# Fitting a minibinder to a PadR-family regulator

The surface this binder covers is a patchwork of helices, strands and loops, where lysines and arginines sit among small polar residues and exposed hydrophobic side chains. It belongs to a PadR-family DNA-binding transcriptional regulator from Cytophagales.

Target sequence: MKGTYLGEFEELVLLVIGVLNENAYSISIKEELKERTGRNPSIGALHSALNRLSEKGFINSKEGGATKARGGRRKRFYTITSAGRAAAREAHDLRTGLYQAMPGFSFRGLSLVWMS

The starting design, a helical minibinder of 94 residues: SEEERRRLLRELRRELREIRRRLDREIREFRRAVREAGAGELAAVKARGRRAVDRIADLFENIYQRAEAAGIDDEEFLDSLDDMASEAYEVLSV

In silico complex, binder last:
């Protein structure tokens, strides 16, 4: 089975793949990351993260369909799996919970004392 | 300038073709090594593949950064780079 840890950069890449929905390939992922986060990862760093996400079972890849229609070149498209969605949700819930637990934060008038 | 950009694109295309030839050799050698490896040899074969992709990754990054800095957005060129990088990591980085 795949590992349970999702690195910070891996999580961003995974989320961007979900955002791009059916339009996720290396260059579009790189551009979306830059647009949304200001991060401009190297091609190598991006592909290393994609490989690790695939090894963990969080994304699938497939070659070529729409790329052939657009001039005969093959693009590798990535899609998020159900395991990937679960991993992204778990990471999101973990960080959101920690952020909201910081002293001085409360949800709409509730205190941290009430929630603990 | 436009002339500088066209000259750079020709140079980057030439460099990408050289990397294409190197990548093809690395993939052929890797696939042969995997076919011939016994169980105790497979880890060494994978380590060689990883080293090969590491060497090539610097070349991909150099080409991409030079293209980006010059404002080159030629779709065929960028798709070719992406295809090669995807293939290198898929095949050699197991």
């Amino acid at each position: 089975m795949k590992g349970t840890y999702l690195g910070e950069f891996e999580e961003l890449v995974l989320l961007v793949i979900g955002v791009l929905n059916e339009n996720a390939y290396s260059i579009s992922i790189k551009e979306e990351l830059k647009e949304r986060t200001g991060r401009n990862p190297s091609i190598g760093a991006l592909h290393s993260a994609l490989n690790r996400l695939s090894e963990k079972g969080f994304i699938n890849s497939k070659e070529g369909g729409a790329t052939k229609a657009r001039g005969g070149r093959r693009k590798r498209f990535y899609t998020i799996t159900s395991a990937g969605r679960a991993a992204a949700r778990e990471a999101h819930d973990l960080r959101t919970g920690l952020y909201q637990a910081m002293p001085g934060f409360s949800f709409r008038g509730l205190s941290l004392v009430w929630m603990s | 300038s436009e002339e500088e950009r066209r000259r750079l694109l020709r140079e980057l295309r030439r460099e990408l073709r050289e990397i294409r030839r190197r990548l093809d050799r690395e993939i052929r050698e890797f696939r042969r090594a995997v076919r011939e490896a016994g169980a105790g040899e497979l880890a060494a074969v994978k380590a060689r593949g990883r080293r090969a992709v590491d060497r090539i990754a610097d070349l991909f990054e150099n080409i991409y950064q030079r293209a980006e800095a010059a404002g080159i957005d030629d779709e065929e060129f960028l798709d070719s780079l992406d295809d090669m990088a995807s293939e290198a990591y898929e095949v050699l980085s197991v």

Nothing here was measured: structures and binding outcomes alike are computational predictions. Each step makes script-chosen edits to the binder and compares the result with the parent sequence, meaning the best design up to that point.

## Step 1: Ala85Gly

Bearing Ala85Gly in helix 3, the binder is predicted to bind less strongly. Neither version can be placed reliably on the target, so contacts offer no explanation, though glycine's flexibility may weaken the helix. Ala85 stays.

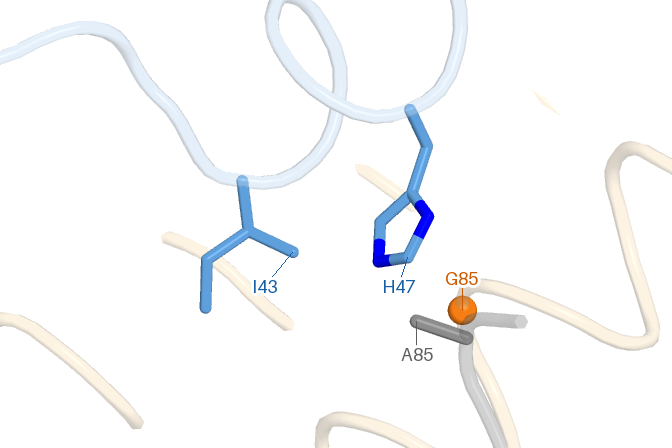
Ala85Gly, with the old side chain in gray, the new residue in orange, and target Ile43 and His47 in blue. The close-ups each come from a single predicted structure, whose polar contacts are dashed; a bond that most other predictions lack is treated as absent in the text.

## Step 2: Glu61Asp + Leu78Phe

Evaluated together, Glu61Asp + Leu78Phe give about the same predicted binding as the parent sequence. In the variant, Asp61 on helix 2 rests against target Ser42 and Ile43 and hydrogen-bonds to the backbone of Ile43 and Gly44. Phe78 on helix 3 meets target Ile27. These contacts bring no clear advantage, and neither edit is kept.

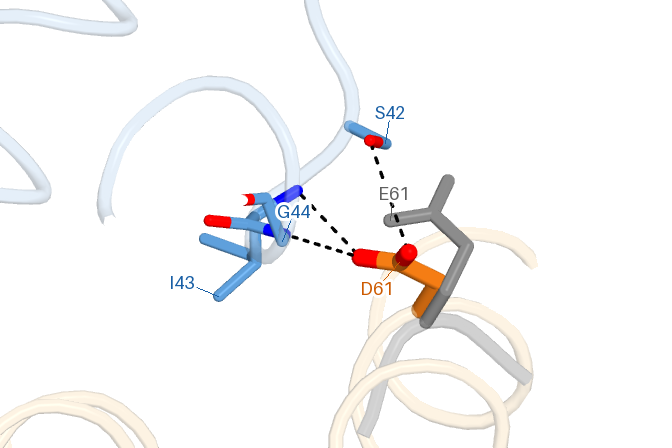
Glu61Asp with target Ser42, Ile43 and Gly44.

## Step 3: Ser86Asn + Glu90Asp

What happens to predicted binding with Ser86Asn + Glu90Asp is that it rises sharply. Where the starting design has no settled placement, both new helix 3 residues engage Arg76 on a target strand: Asn86 lies against it, and Asp90 forms a salt bridge with it.

A neutral amide and a short acid, one helical turn apart, plausibly suit this long, positive side chain. The credit cannot be divided between the edits, and both enter the parent sequence.

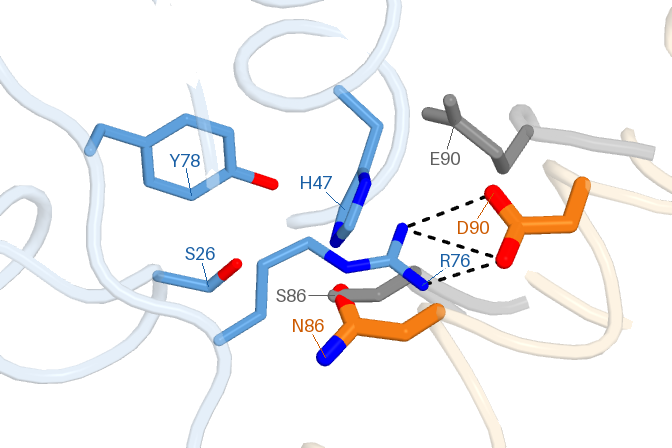
Ser86Asn + Glu90Asp with target Ser26, His47, Arg76 and Tyr78.

## Step 4: Asn86Asp

Following Asn86Asp, the target is expected to be bound far more weakly. Asp86 still touches target Arg76 and adds hydrogen bonds to its backbone and to target Ser26. Meanwhile, binder Asp82 gives up Ser26 and bonds to the backbone of target Ile27.

An extra acid near an arginine looks attractive, but here it may disturb an already acidic stretch of the binder. Asn86 stays.

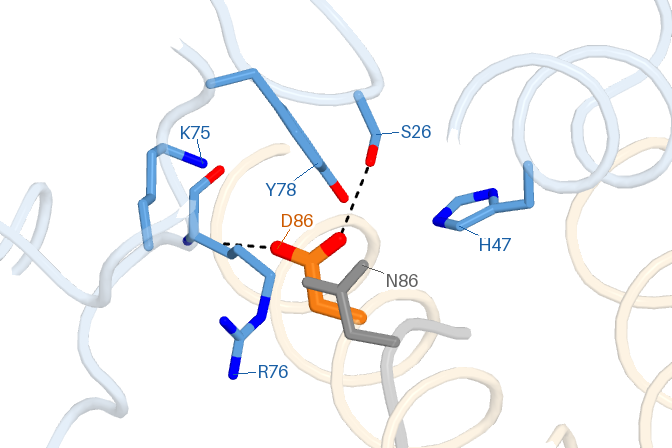
Asn86Asp with target Ser26, His47, Lys75, Arg76 and Tyr78.

## Step 5: Glu61Trp

With Glu61Trp, the binder is predicted to hold the target much less strongly. Glu61 forms a salt bridge with target Lys30, sits against Ser42 and hydrogen-bonds to the Ile43 backbone. Tryptophan instead leans on target Ile27 and Lys30.

Binder Ala57 and Tyr89 gain contact with target Ile43 and Gly44, respectively, but Tyr64 loses target Lys30 and Glu68 loses its salt bridge to target Lys34. The new packing seems a poor trade for those polar links, and the edit is dropped.

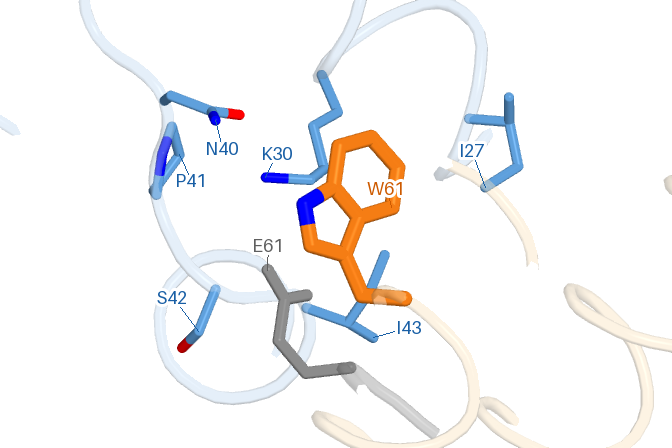
Glu61Trp with target Ile27, Lys30, Asn40, Pro41, Ser42 and Ile43.

## Step 6: Glu61Lys + Asp82Glu

On evaluation, Glu61Lys + Asp82Glu gives far weaker computed binding than the parent sequence. Before the edits, Glu61 pairs with target Lys30 and Asp82 bonds to target Ser26; afterward, the binder has no dependable position. Repulsion between Lys61 and target Lys30 is a reasonable suspect, though this step alone cannot separate the edits. The pair is discarded.

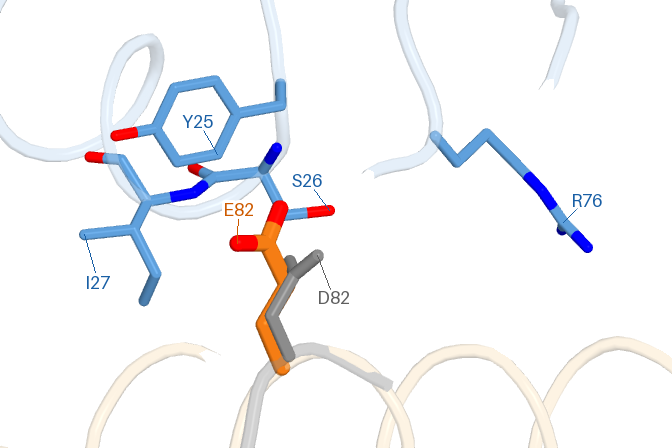
Asp82Glu, with the variant overlaid on the earlier design's placement, beside target Tyr25, Ser26, Ile27 and Arg76.

## Step 7: Glu68Asn + Glu75Tyr

With Glu68Asn + Glu75Tyr, predicted binding goes down steeply. Glu68 on helix 2 forms a salt bridge with target Lys34, as Glu75 on helix 3 does with target Arg73. Asn68 only grazes the lysine, and Tyr75 finds no lasting partner. Lost charge pairing probably matters, although each edit's share is unknown. Both glutamates stay.

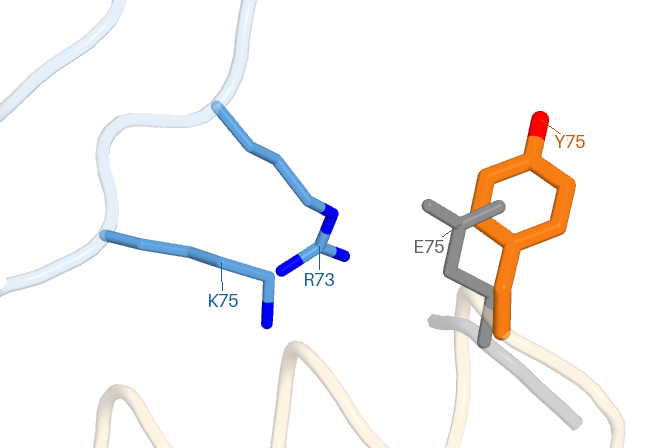
Glu75Tyr with target Arg73 and Lys75.

## Step 8: Phe60Asn

After Phe60Asn, the target is expected to be bound far less well. Phe60 on helix 2 only brushes target Ile43, yet with asparagine the whole binder's placement becomes uncertain. So faint a contact does not explain the loss. Asparagine is a poor helix former and may unsettle the binder itself. The edit is rejected.

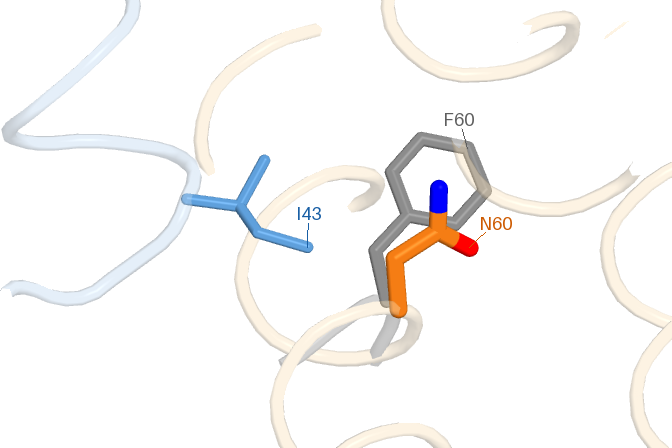
Phe60Asn with target Ile43.

## Step 9: Asp79Gln

Carrying Asp79Gln in helix 3, the binder is modelled as binding less strongly. Asp79 lies against Arg73 in a target loop and forms a salt bridge with it. Gln79 touches target Lys75 instead, and binder Glu75 also loses its bridge to Arg73. This basic loop appears to prefer a negative charge to a neutral amide, so Asp79 stays.

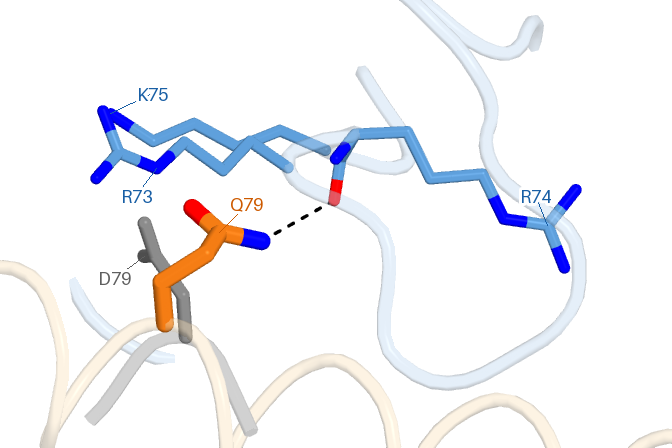
Asp79Gln with target Arg73, Arg74 and Lys75.

## Step 10: Asp82Glu

Evaluated alone, Asp82Glu gives stronger predicted binding than the parent sequence. Where Asp82 hydrogen-bonds to target Ser26, Glu82 reaches that residue's backbone and nestles against Tyr25, Ser26 and Ile27. Binder Leu78 gains contact with target Ile27 and Asp79 gains a salt bridge to target Arg70, while Glu75 loses its bridge to target Arg73.

The extra methylene seems to improve the fit while preserving the charge. Glu82 is carried forward, and the result points to Lys61 as the likely problem in step 6.

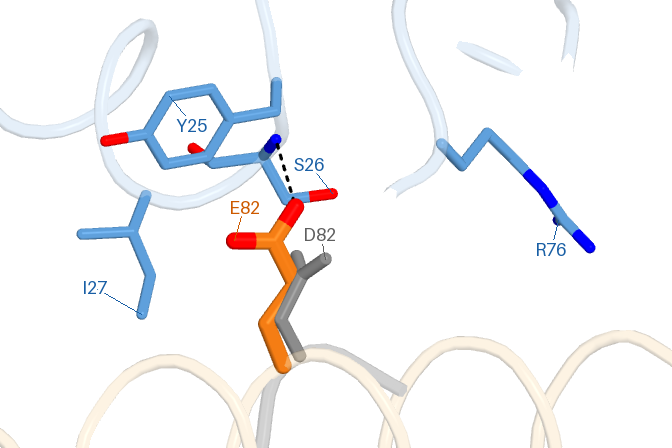
Asp82Glu with target Tyr25, Ser26, Ile27 and Arg76.

## Step 11: Phe60Glu

What happens to computed binding with Phe60Glu is that it roughly stays put. Either side chain only skims target Ile43. Binder Ala85 gains contact with target His47, while Asp79 loses its bridge to target Arg70. Position 60 evidently need not be hydrophobic, and glutamate may fare better than asparagine because it suits a helix. The parent sequence is unchanged.

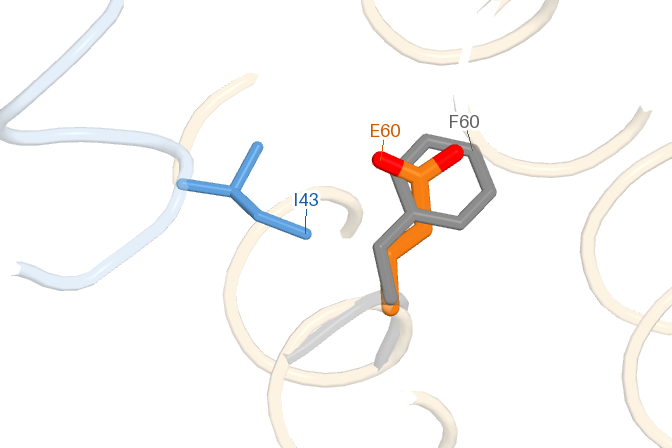
Phe60Glu with target Ile43.

## Step 12: Ser80Val + Asn86Asp

Following Ser80Val + Asn86Asp, the target is predicted to be bound much more weakly. Ser80 on helix 3 lightly touches target Arg73, whereas Val80 makes no consistent contact. Asp86 stays against target Arg76 and adds a hydrogen bond to its backbone.

Elsewhere, binder Glu82 bonds to the backbone of target Ile27, Leu78 loses that isoleucine, and Asp90 comes close to target Glu63, where like charges may repel. Neither edit is kept.

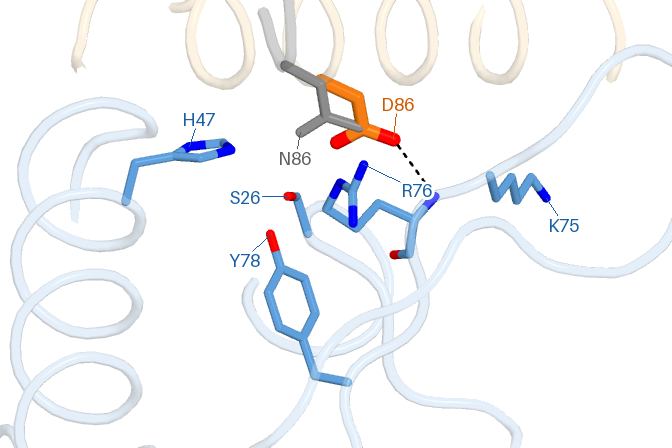
Asn86Asp with target Ser26, His47, Lys75, Arg76 and Tyr78.

## Step 13: Asn86Asp

Bearing Asn86Asp as its only new edit, the Glu82 binder is expected to bind less strongly. Residue 86 trades packing against target Arg76 for a bond to its backbone. Binder Leu81 replaces Leu78 against target Ile27, and Glu82 gains contacts with target Lys75 and the Ile27 backbone, but Asp79 loses its bridge to target Arg70.

Again, the added acid seems to rearrange its neighbors unfavorably, and Asn86 stays. The larger drop in step 12 suggests that Val80 adds a cost of its own there.

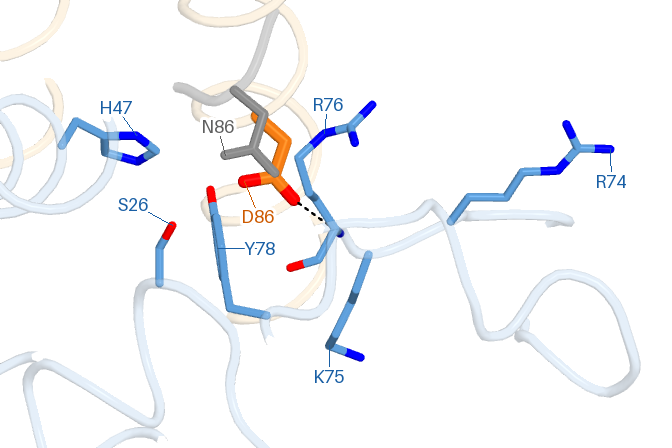
Asn86Asp with target Ser26, His47, Arg74, Lys75, Arg76 and Tyr78.

## Step 14: Phe60Leu

When Phe60Leu is evaluated, modelled binding is stronger than for the parent sequence. Leucine, like phenylalanine, makes only glancing contact with target Ile43, so the interface does not account for the gain. Leucine favors helices and may help support the binder's shape, an inference that also fits the asparagine and glutamate results. Leu60 joins the parent sequence.

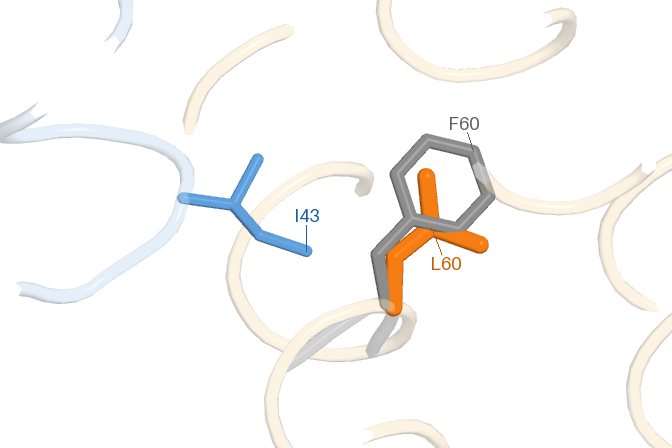
Phe60Leu with target Ile43.

## Step 15: Ser80Gly

With Ser80Gly, predicted binding stays about level. In this parent sequence, Ser80 hydrogen-bonds to target Arg73, while glycine has no persistent target contact. The bond appears dispensable, perhaps because binder Asp83 also engages that arginine. With no gain, the edit is set aside.

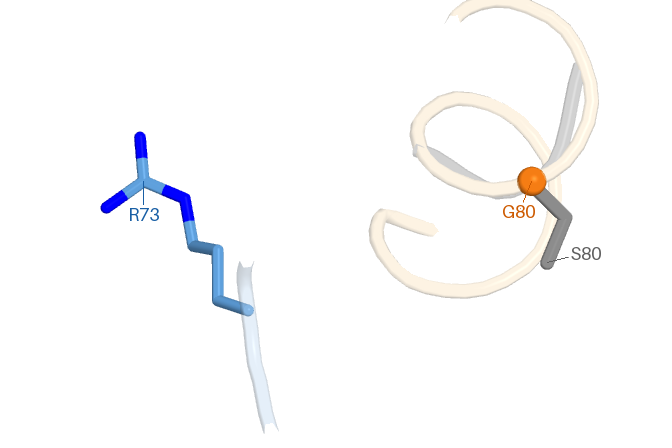
Ser80Gly with target Arg73.

## Step 16: Leu60Lys + Ala85Tyr

After Leu60Lys + Ala85Tyr, the target is expected to be bound far worse than by the parent sequence. Leu60 and Ala85 both sit just within reach of target Ile43, and Ala85 also grazes target His47. The variant cannot be positioned with confidence. Tyrosine may crowd the interface, or lysine may be unwelcome near a basic surface, but neither effect is isolated. Both edits are dropped.

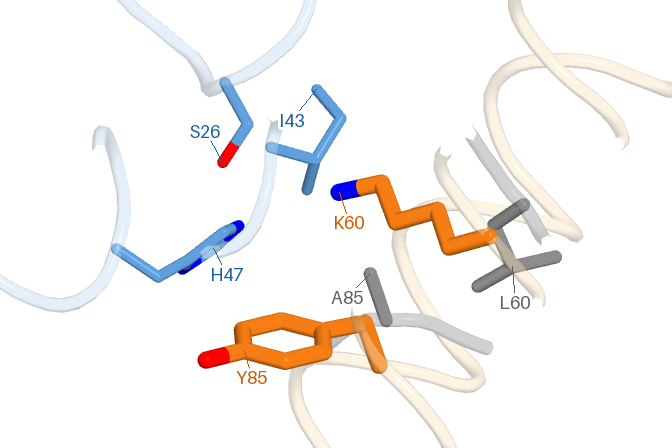
Leu60Lys + Ala85Tyr with target Ser26, Ile43 and His47.

## The resulting design

The best design overall comes from step 14 and carries Phe60Leu + Asp82Glu + Ser86Asn + Glu90Asp. It is predicted to bind far better than the starting design, with a confidently modelled interface.

Final sequence: SEEERRRLLRELRRELREIRRRLDREIREFRRAVREAGAGELAAVKARGRRAVDRIADLLENIYQRAEAAGIDDEEFLDSLEDMANEAYDVLSV

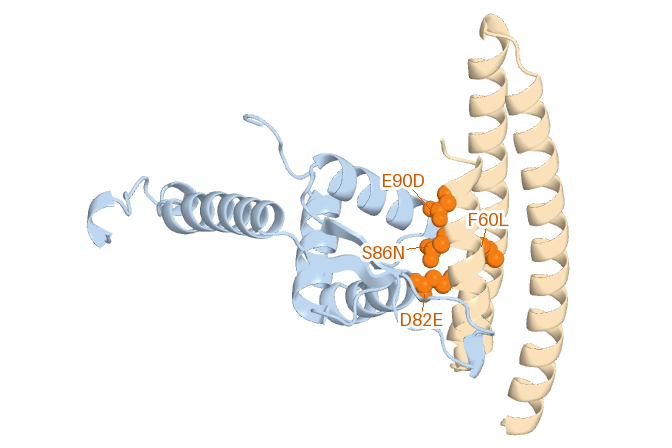
The whole final complex, with the target in pale blue, the binder in pale orange and side chains that differ from the start as orange spheres.

## What this target wants from a binder

The predictions favor well-placed acids facing the target's lysines and arginines. On binder helix 2, Glu61 pairs with target Lys30 and bonds to the Ile43 backbone, while Glu68 pairs with target Lys34. On helix 3, Asp79 pairs with target Arg70 and Lys75, Asp83 with target Arg70 and Arg73, and Asp90 with target Arg76.

Between those charges, the models prefer glutamate's reach at binder position 82, against target Tyr25, Ser26 and Ile27, and a neutral asparagine at 86, against target Arg76. Leucine does best of the residues tried at 60, despite hardly meeting the target.

Other binder residues complete the modelled interface, though no edit tests them. Tyr64 lies against target Ile27 and Lys30 and hydrogen-bonds to Glu31, Gln65 hydrogen-bonds to target Asn40, and Tyr89 rests on target His47.

The predictions argue against tryptophan or lysine at binder position 61, glutamine at 79, asparagine at 60 and glycine at 85. They also disfavor Glu68Asn + Glu75Tyr and Leu60Lys + Ala85Tyr as pairs, and probably valine at 80. Nor do they reward negative charge everywhere: aspartate at 86 lowers predicted binding in every background tried, even beside a target arginine.